The binder, a nanobody, covers one face of a helix and a neighbouring loop on its target, methylated-DNA-protein-cysteine methyltransferase related protein.

Target: MEKPDSEPGEVPKHAAPSQPTASQTERCTALYAALAQVPAGCVVSYGELAAHAGLGRAARWVGRILSQLPDGTTLPWHRVICAGGRLGLPTGSHAGAEQRCRLRDEGVPVHNDRVDMPRYGWRPTEHSG

Starting nanobody: QVKLEESGGGLVQAGGSLRLSCAASGRTFSIDVMGWFRQTPGKERELVAAISISDGSTHYADSVKGRFTISRDNAKSTVYLQMNSLKPEDTAVYYCAAIELEGASVYWGPGTQVTVSS

The two are predicted to dock like this:
Amino acid sequence: MEKPDSEPGEVPKHAAPSQPTASQTERCTALYAALAQVPAGCVVSYGELAAHAGLGRAARWVGRILSQLPDGTTLPWHRVICAGGRLGLPTGSHAGAEQRCRLRDEGVPVHNDRVDMPRYGWRPTEHSG
Amino acid sequence: QVKLEESGGGLVQAGGSLRLSCAASGRTFSIDVMGWFRQTPGKERELVAAISISDGSTHYADSVKGRFTISRDNAKSTVYLQMNSLKPEDTAVYYCAAIELEGASVYWGPGTQVTVSS
């Protein structure tokens, strides 16, 4: 026990069990596997990621899951942005600053909270040739 | 943290069988799902089979149902993919994956080539 509690009584840890159900296990598995495939130097929108994961039109759900990722994650959440190239995380937030830093380190320019989606959007190839 | 190593790939004639193995080492106690993905050039990795470590439930891609079986050996932190009735379209690099749901992490093996000749 090396760390004191956070601020008392103000914020509950959760309103319901935070552990995934069996259905959530399958969906998170699919989401995490799809996200893990996004290469450095590429970005993907929330909706595109949902589609790649076989989850249909689930952009909002994807955003909620990604907002809950723990600090130690190996998933490249920073490569996920809003449709049209807008970064959804606030510029002044810790996560938003980290996202911008990591994208720049991977060679993805961020200008006015936007990425050039035609150039940096991830497009797994569907044609040979 | 977690290291995966596949074995058992190779060249096989259509209709034949192969058994892939994936040994996990390191901090494996937090792994919730293990599975197999496959990849052909120019495509993203597709899920082939997965098994939940907690309850043993399995999931298979439609293209392999009835032909492939995923199983595990809890004592060795190892999962297997028994591939029967192989077809040329099963030719791919097969990757083992281990997934931590709570820690939000995916670990991949280096991949093993499976080539099915007609």

Numbering runs sequentially along each chain, not by an antibody scheme. The nanobody's third binding loop, CDR3, sets Ile99, Leu101, Ala104 and Val106 around the target's Tyr32, while framework residues Phe37, Glu44 and Arg45 meet target Ala33, Pro124 and Gln37. All structures and outcomes here are computed, so experiments might tell a different story.

## Position 59

Q: What does methionine in place of His59, in CDR2, do?

A: The variant is expected to be a much stronger binder and becomes the parent sequence, on which further mutations are made. Histidine only grazes the target's Glu26, whereas methionine rests against it. A flexible, nonpolar chain may fit better along the carbon stem of that glutamate.

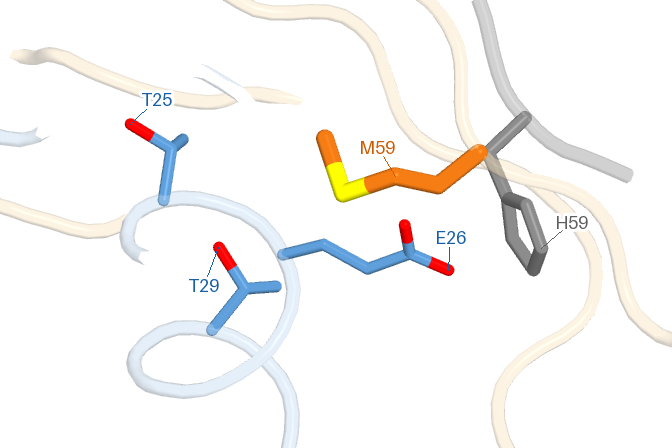
Methionine (orange) in place of His59 (gray), with target Thr25, Glu26 and Thr29 (blue). Dashes in these pictures mark polar contacts in a single prediction; the description keeps to bonds found in a majority of the models.

## Tyrosine at 101

Q: How does tyrosine in place of Leu101, in CDR3, fare?

A: It is far less likely to bind, by the model, so leucine stays. Leucine nestles against target Thr25, Cys28 and Tyr32, and its backbone hydrogen-bonds to Tyr32. Tyrosine keeps the packing and adds hydrogen bonds to Thr29 and the Thr25 backbone, but loses the one to Tyr32, apparently a poor trade.

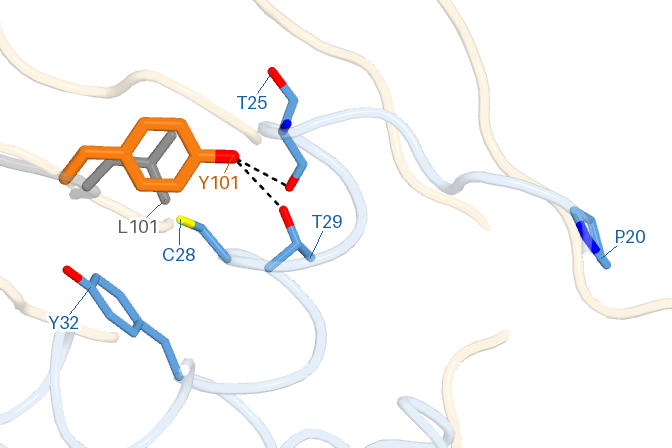
Tyrosine in place of Leu101, with target Thr25, Thr29 and Tyr32.

## Proline at 101

Q: What about proline in place of Leu101?

A: This is computed to be highly unfavorable and is dropped. Proline keeps none of leucine's contacts steadily, and it has no backbone NH to donate. Nearby, binder Ala104 leaves target Tyr32, Pro70 and Thr73 for Thr74, suggesting that the loop shifts.

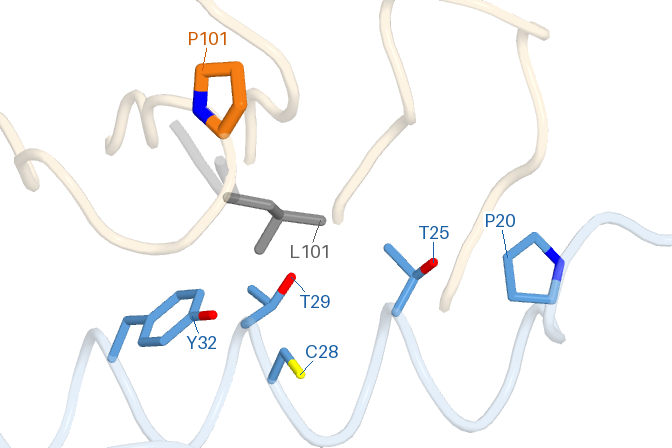
Proline in place of Leu101, with target Thr25, Cys28 and Tyr32.

## Isoleucine at 101

Q: And isoleucine in place of Leu101?

A: The variant is about as likely to bind, by the model, and the parent sequence stands. Isoleucine gives up target Thr25 but still touches Cys28 and Tyr32 and keeps the backbone hydrogen bond, as seems reasonable for a nonpolar residue of the same size.

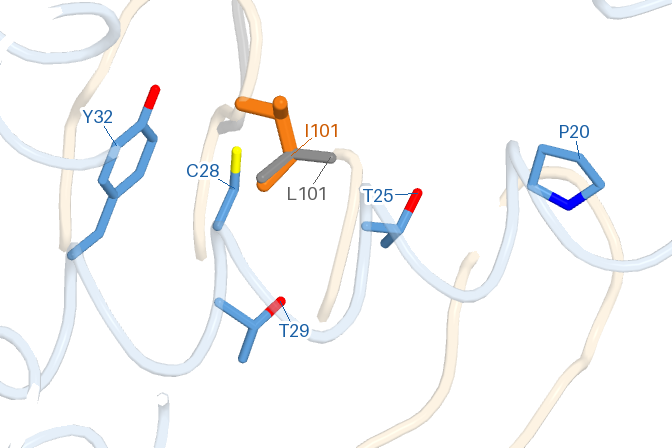
Isoleucine in place of Leu101, with target Thr25, Cys28 and Tyr32.

## Position 104

Q: What comes of arginine in place of Ala104, further along CDR3?

A: It is computed to be favorable and joins the parent sequence. Alanine's packing against target Tyr32 and Pro70 goes, but backbone hydrogen bonding now reaches Thr74 as well as Thr73. Binder Gly103 and Ser105 also bond to that loop, and Ile99 takes over from Leu101 in leaning on Tyr32. The gain may owe more to how the loops pair than to arginine's charge.

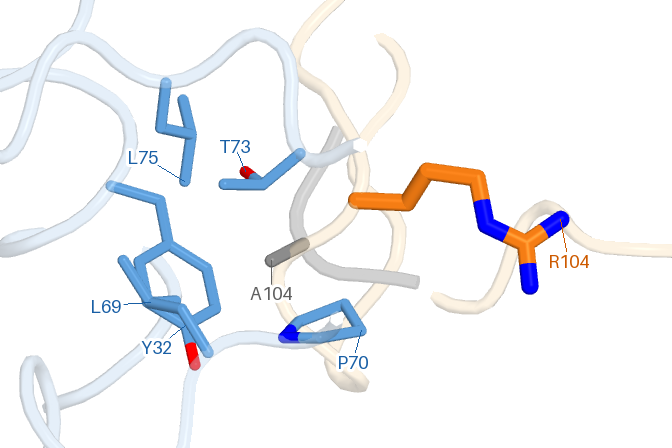
Arginine in place of Ala104, with target Tyr32, Pro70 and Thr73.

## Position 105

Q: What happens with histidine in place of Ser105, next door?

A: A much weaker binder is expected, and serine remains. Its hydroxyl suits a hydrogen bond with target Thr74. With histidine the model cannot place the nanobody reliably, so no contacts explain the drop.

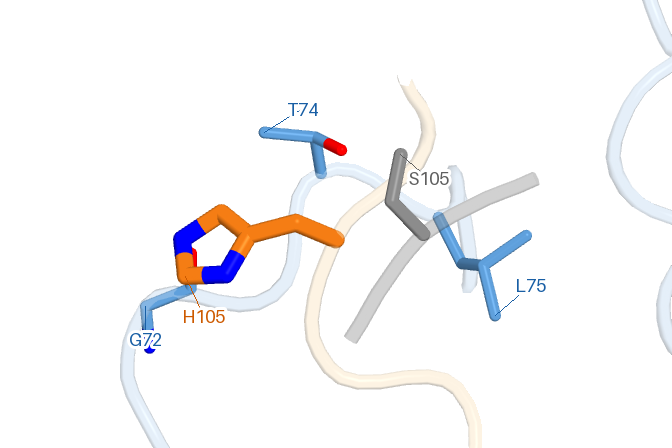
Histidine in place of Ser105, with target Gly72, Thr74 and Leu75.

## Positions 54, 99, 101 and 105

Q: What if aspartate goes in place of Ser54 in CDR2, with threonine for Ile99, tryptophan for Leu101 and lysine for Ser105?

A: The set is computed to be very unfavorable and is discarded. In the parent sequence, Ser54 skims target Gln19, Ile99 and Leu101 cover the helix, and Ser105 bonds to Thr74. The variant has no dependable binding arrangement, and no single mutation can be blamed.

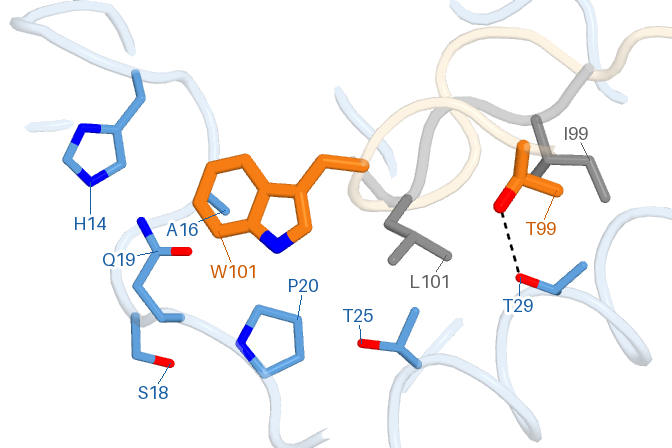
Tryptophan in place of Leu101 and threonine in place of Ile99, with target Pro20, Thr25 and Thr29.

## Positions 54, 101, 104 and 105

Q: How about asparagine in place of Ser54, tyrosine in place of both Leu101 and Arg104, and glycine in place of Ser105?

A: By the model, this variant is much less likely to bind, and it is set aside. Tyr104 keeps backbone bonding to target Thr74 and lies against Pro70 and Gly72. However, Asn54 and Tyr101 make no lasting contact, and Gly105 lacks serine's hydrogen bond. Together the losses seem to outweigh the new packing.

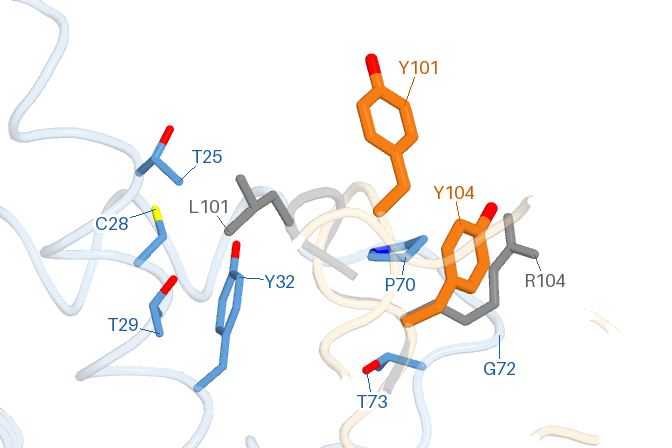
Tyrosines in place of Arg104 and Leu101, with target Tyr32, Pro70 and Gly72.

## Positions 59, 104, 105 and 106

Q: What follows from leucine in place of both Met59 and Ser105, valine in place of Arg104, and isoleucine in place of Val106?

A: The result is expected to be a far weaker binder and is not kept. The original residues engage target Glu26, the Thr73 to Leu75 stretch, Tyr32 and Ala36. The variant's placement is too uncertain to say which contacts suffer.

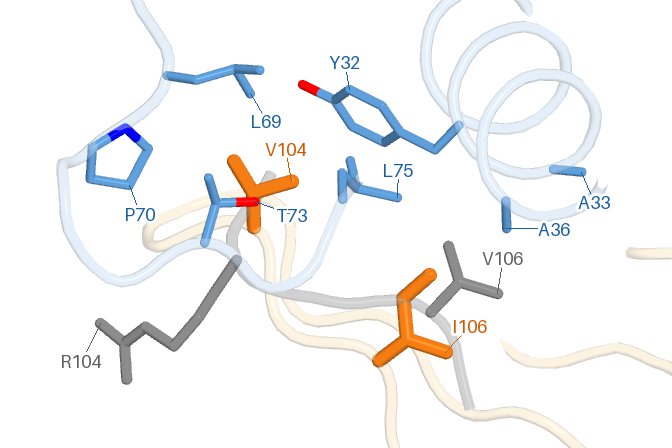
Valine in place of Arg104 and isoleucine in place of Val106, with target Tyr32, Ala36 and Thr73.

## Positions 99, 101, 102 and 106

Q: What of phenylalanine in place of Ile99, along with tyrosine for Leu101, leucine for Glu102 and alanine for Val106?

A: Together they are computed to be strongly unfavorable, leaving the parent sequence unchanged. Glu102 only brushes the target, but the others sit on its helix. Resizing them together might spoil the fit, though the model offers no trustworthy complex to check.

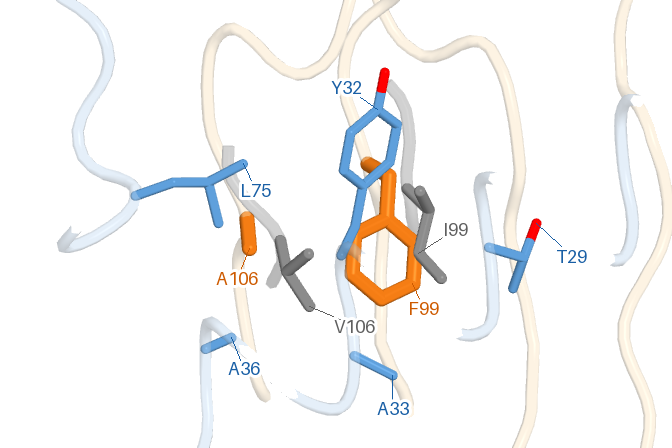
Alanine in place of Val106 and phenylalanine in place of Ile99, with target Thr29, Tyr32 and Ala36.

## Phenylalanine at 101

Q: How does phenylalanine in place of Leu101 do?

A: It makes binding far less likely, by the model, and the variant is dropped. The ring keeps leucine's contacts and adds packing against target Tyr32. Elsewhere, binder Arg104 gains contacts with Tyr32 and Gln68 but loses a backbone bond to Thr74, while Gly103 releases Thr73 and Val106 leaves Leu75. The cost may lie in this looser hold on the target's loop.

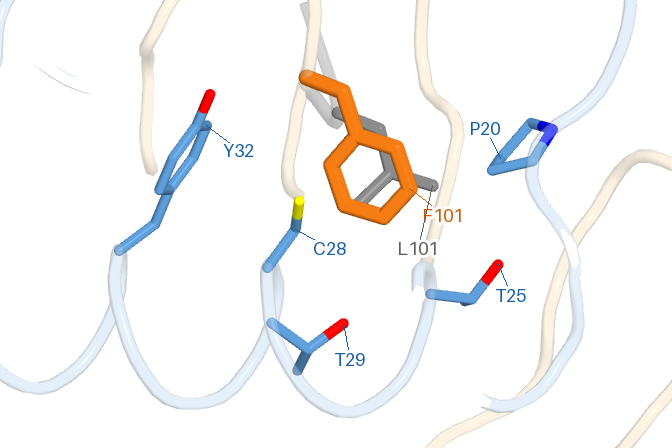
Phenylalanine in place of Leu101, with target Thr25, Cys28 and Tyr32.

## Positions 100, 101, 104 and 105

Q: What about phenylalanine in place of both Glu100 and Leu101, glycine in place of Arg104, and histidine in place of Ser105?

A: This variant is expected to be a stronger binder and becomes the parent sequence. Phe101 lies against target Thr25, Cys28 and Tyr32 with its backbone bond intact, while position 100 still hardly reaches Tyr32. Gly104's backbone bonds to Thr73, Thr74 and now Leu75, and His105 rests on both threonines, hydrogen-bonding to Thr74. Binder Gly103 and Val106 again lose their loop contacts.

Phe101 and His105 are each computed to be very unfavorable alone, so context matters. Glycine's flexibility may let the loop accommodate them, but no variant isolates that effect.

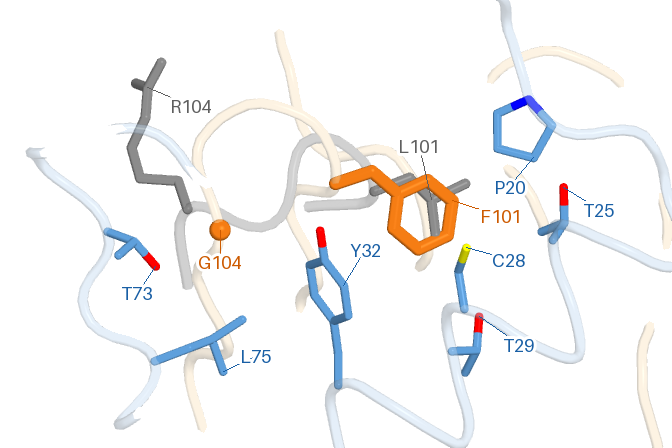
Phenylalanine in place of Leu101 and glycine in place of Arg104, with target Tyr32, Thr73 and Leu75.

## Positions 52, 99, 101 and 103

Q: What does threonine in place of Ser52 in CDR2 do, together with tyrosine for Ile99, tryptophan for Phe101 and arginine for Gly103?

A: The combination is computed to be highly unfavorable and is left behind. Ser52 and Gly103 touch the target only lightly, whereas Ile99 and Phe101 press on its helix. Every replacement is larger, so crowding is plausible, but the model finds no convincing placement.

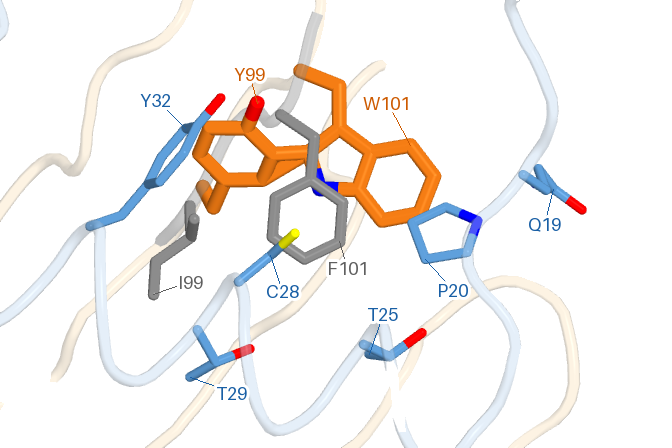
Tryptophan in place of Phe101 and tyrosine in place of Ile99, overlaid on the parent's pose, with target Thr25, Thr29 and Tyr32.

## Glutamate at 101

Q: What is the effect of glutamate in place of Phe101?

A: A far weaker binder is expected, so phenylalanine stays. No reliable complex emerges. Putting a charge where the ring meets target Cys28 and Tyr32 would probably sacrifice nonpolar packing and strip water from the carboxylate.

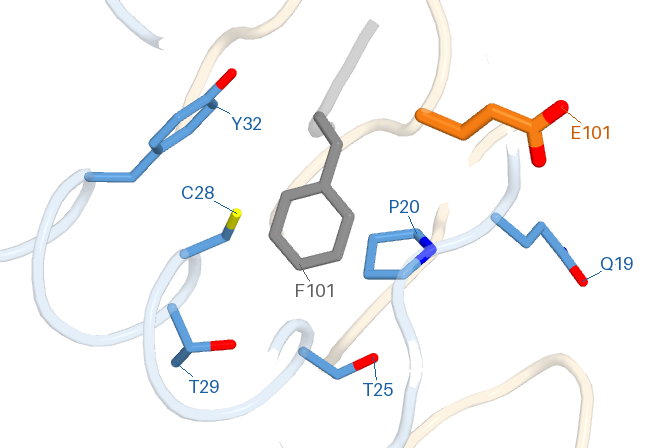
Glutamate in place of Phe101, overlaid on the parent's pose, with target Thr25, Cys28 and Tyr32.

## Position 54

Q: How does threonine in place of Ser54, in CDR2, fare?

A: It is computed to be roughly neutral, and serine is retained. Serine's faint contact with target Gln19 fades and binder Met59 gains one with Thr25, consistent with position 54 lying at the interface's edge.

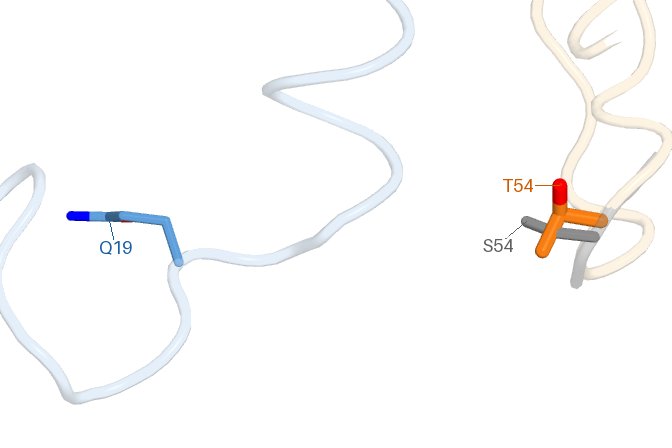
Threonine in place of Ser54, with target Gln19.

## What the target wants

The best design overall carries Met59, Phe100, Phe101, Gly104 and His105. It is expected to be a much stronger binder than the start, with a confidently predicted interface.

Its sequence: QVKLEESGGGLVQAGGSLRLSCAASGRTFSIDVMGWFRQTPGKERELVAAISISDGSTMYADSVKGRFTISRDNAKSTVYLQMNSLKPEDTAVYYCAAIFFEGGHVYWGPGTQVTVSS

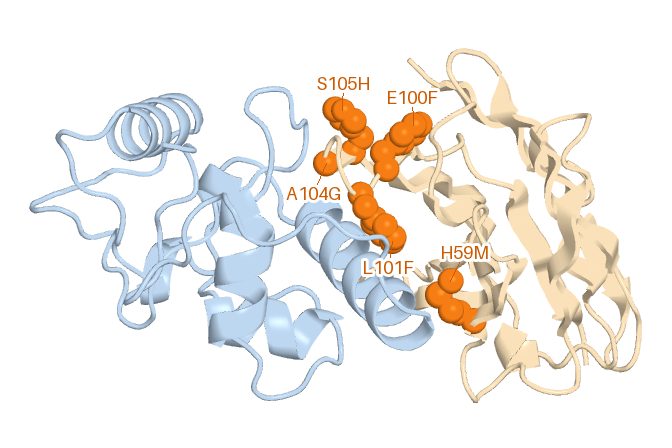
The whole final complex, with the target pale blue, the binder pale orange and side chains that differ from the start as orange spheres.

Along the target's helix, the predictions favor nonpolar binder side chains: Met59 against Glu26 and Thr29, and Ile99, Phe101 and Val106 around Tyr32. Ile99 and Val106 change only in groups, so their individual needs remain uncertain. The framework contacts from Phe37, Glu44 and Arg45 persist but are untested.

At binder position 101, the model favors a hydrophobic residue that keeps the backbone bond to target Tyr32: leucine, isoleucine or, with suitable neighbours, phenylalanine. It disfavors tyrosine, proline and glutamate, as well as both combinations containing tryptophan.

At the target's Thr73 to Leu75 loop, the predictions favor backbone pairing from binder position 104 and a side chain at 105 that hydrogen-bonds to Thr74. They argue against adding Phe101 or His105 singly beside Arg104, and for bringing them in together with Phe100 and Gly104.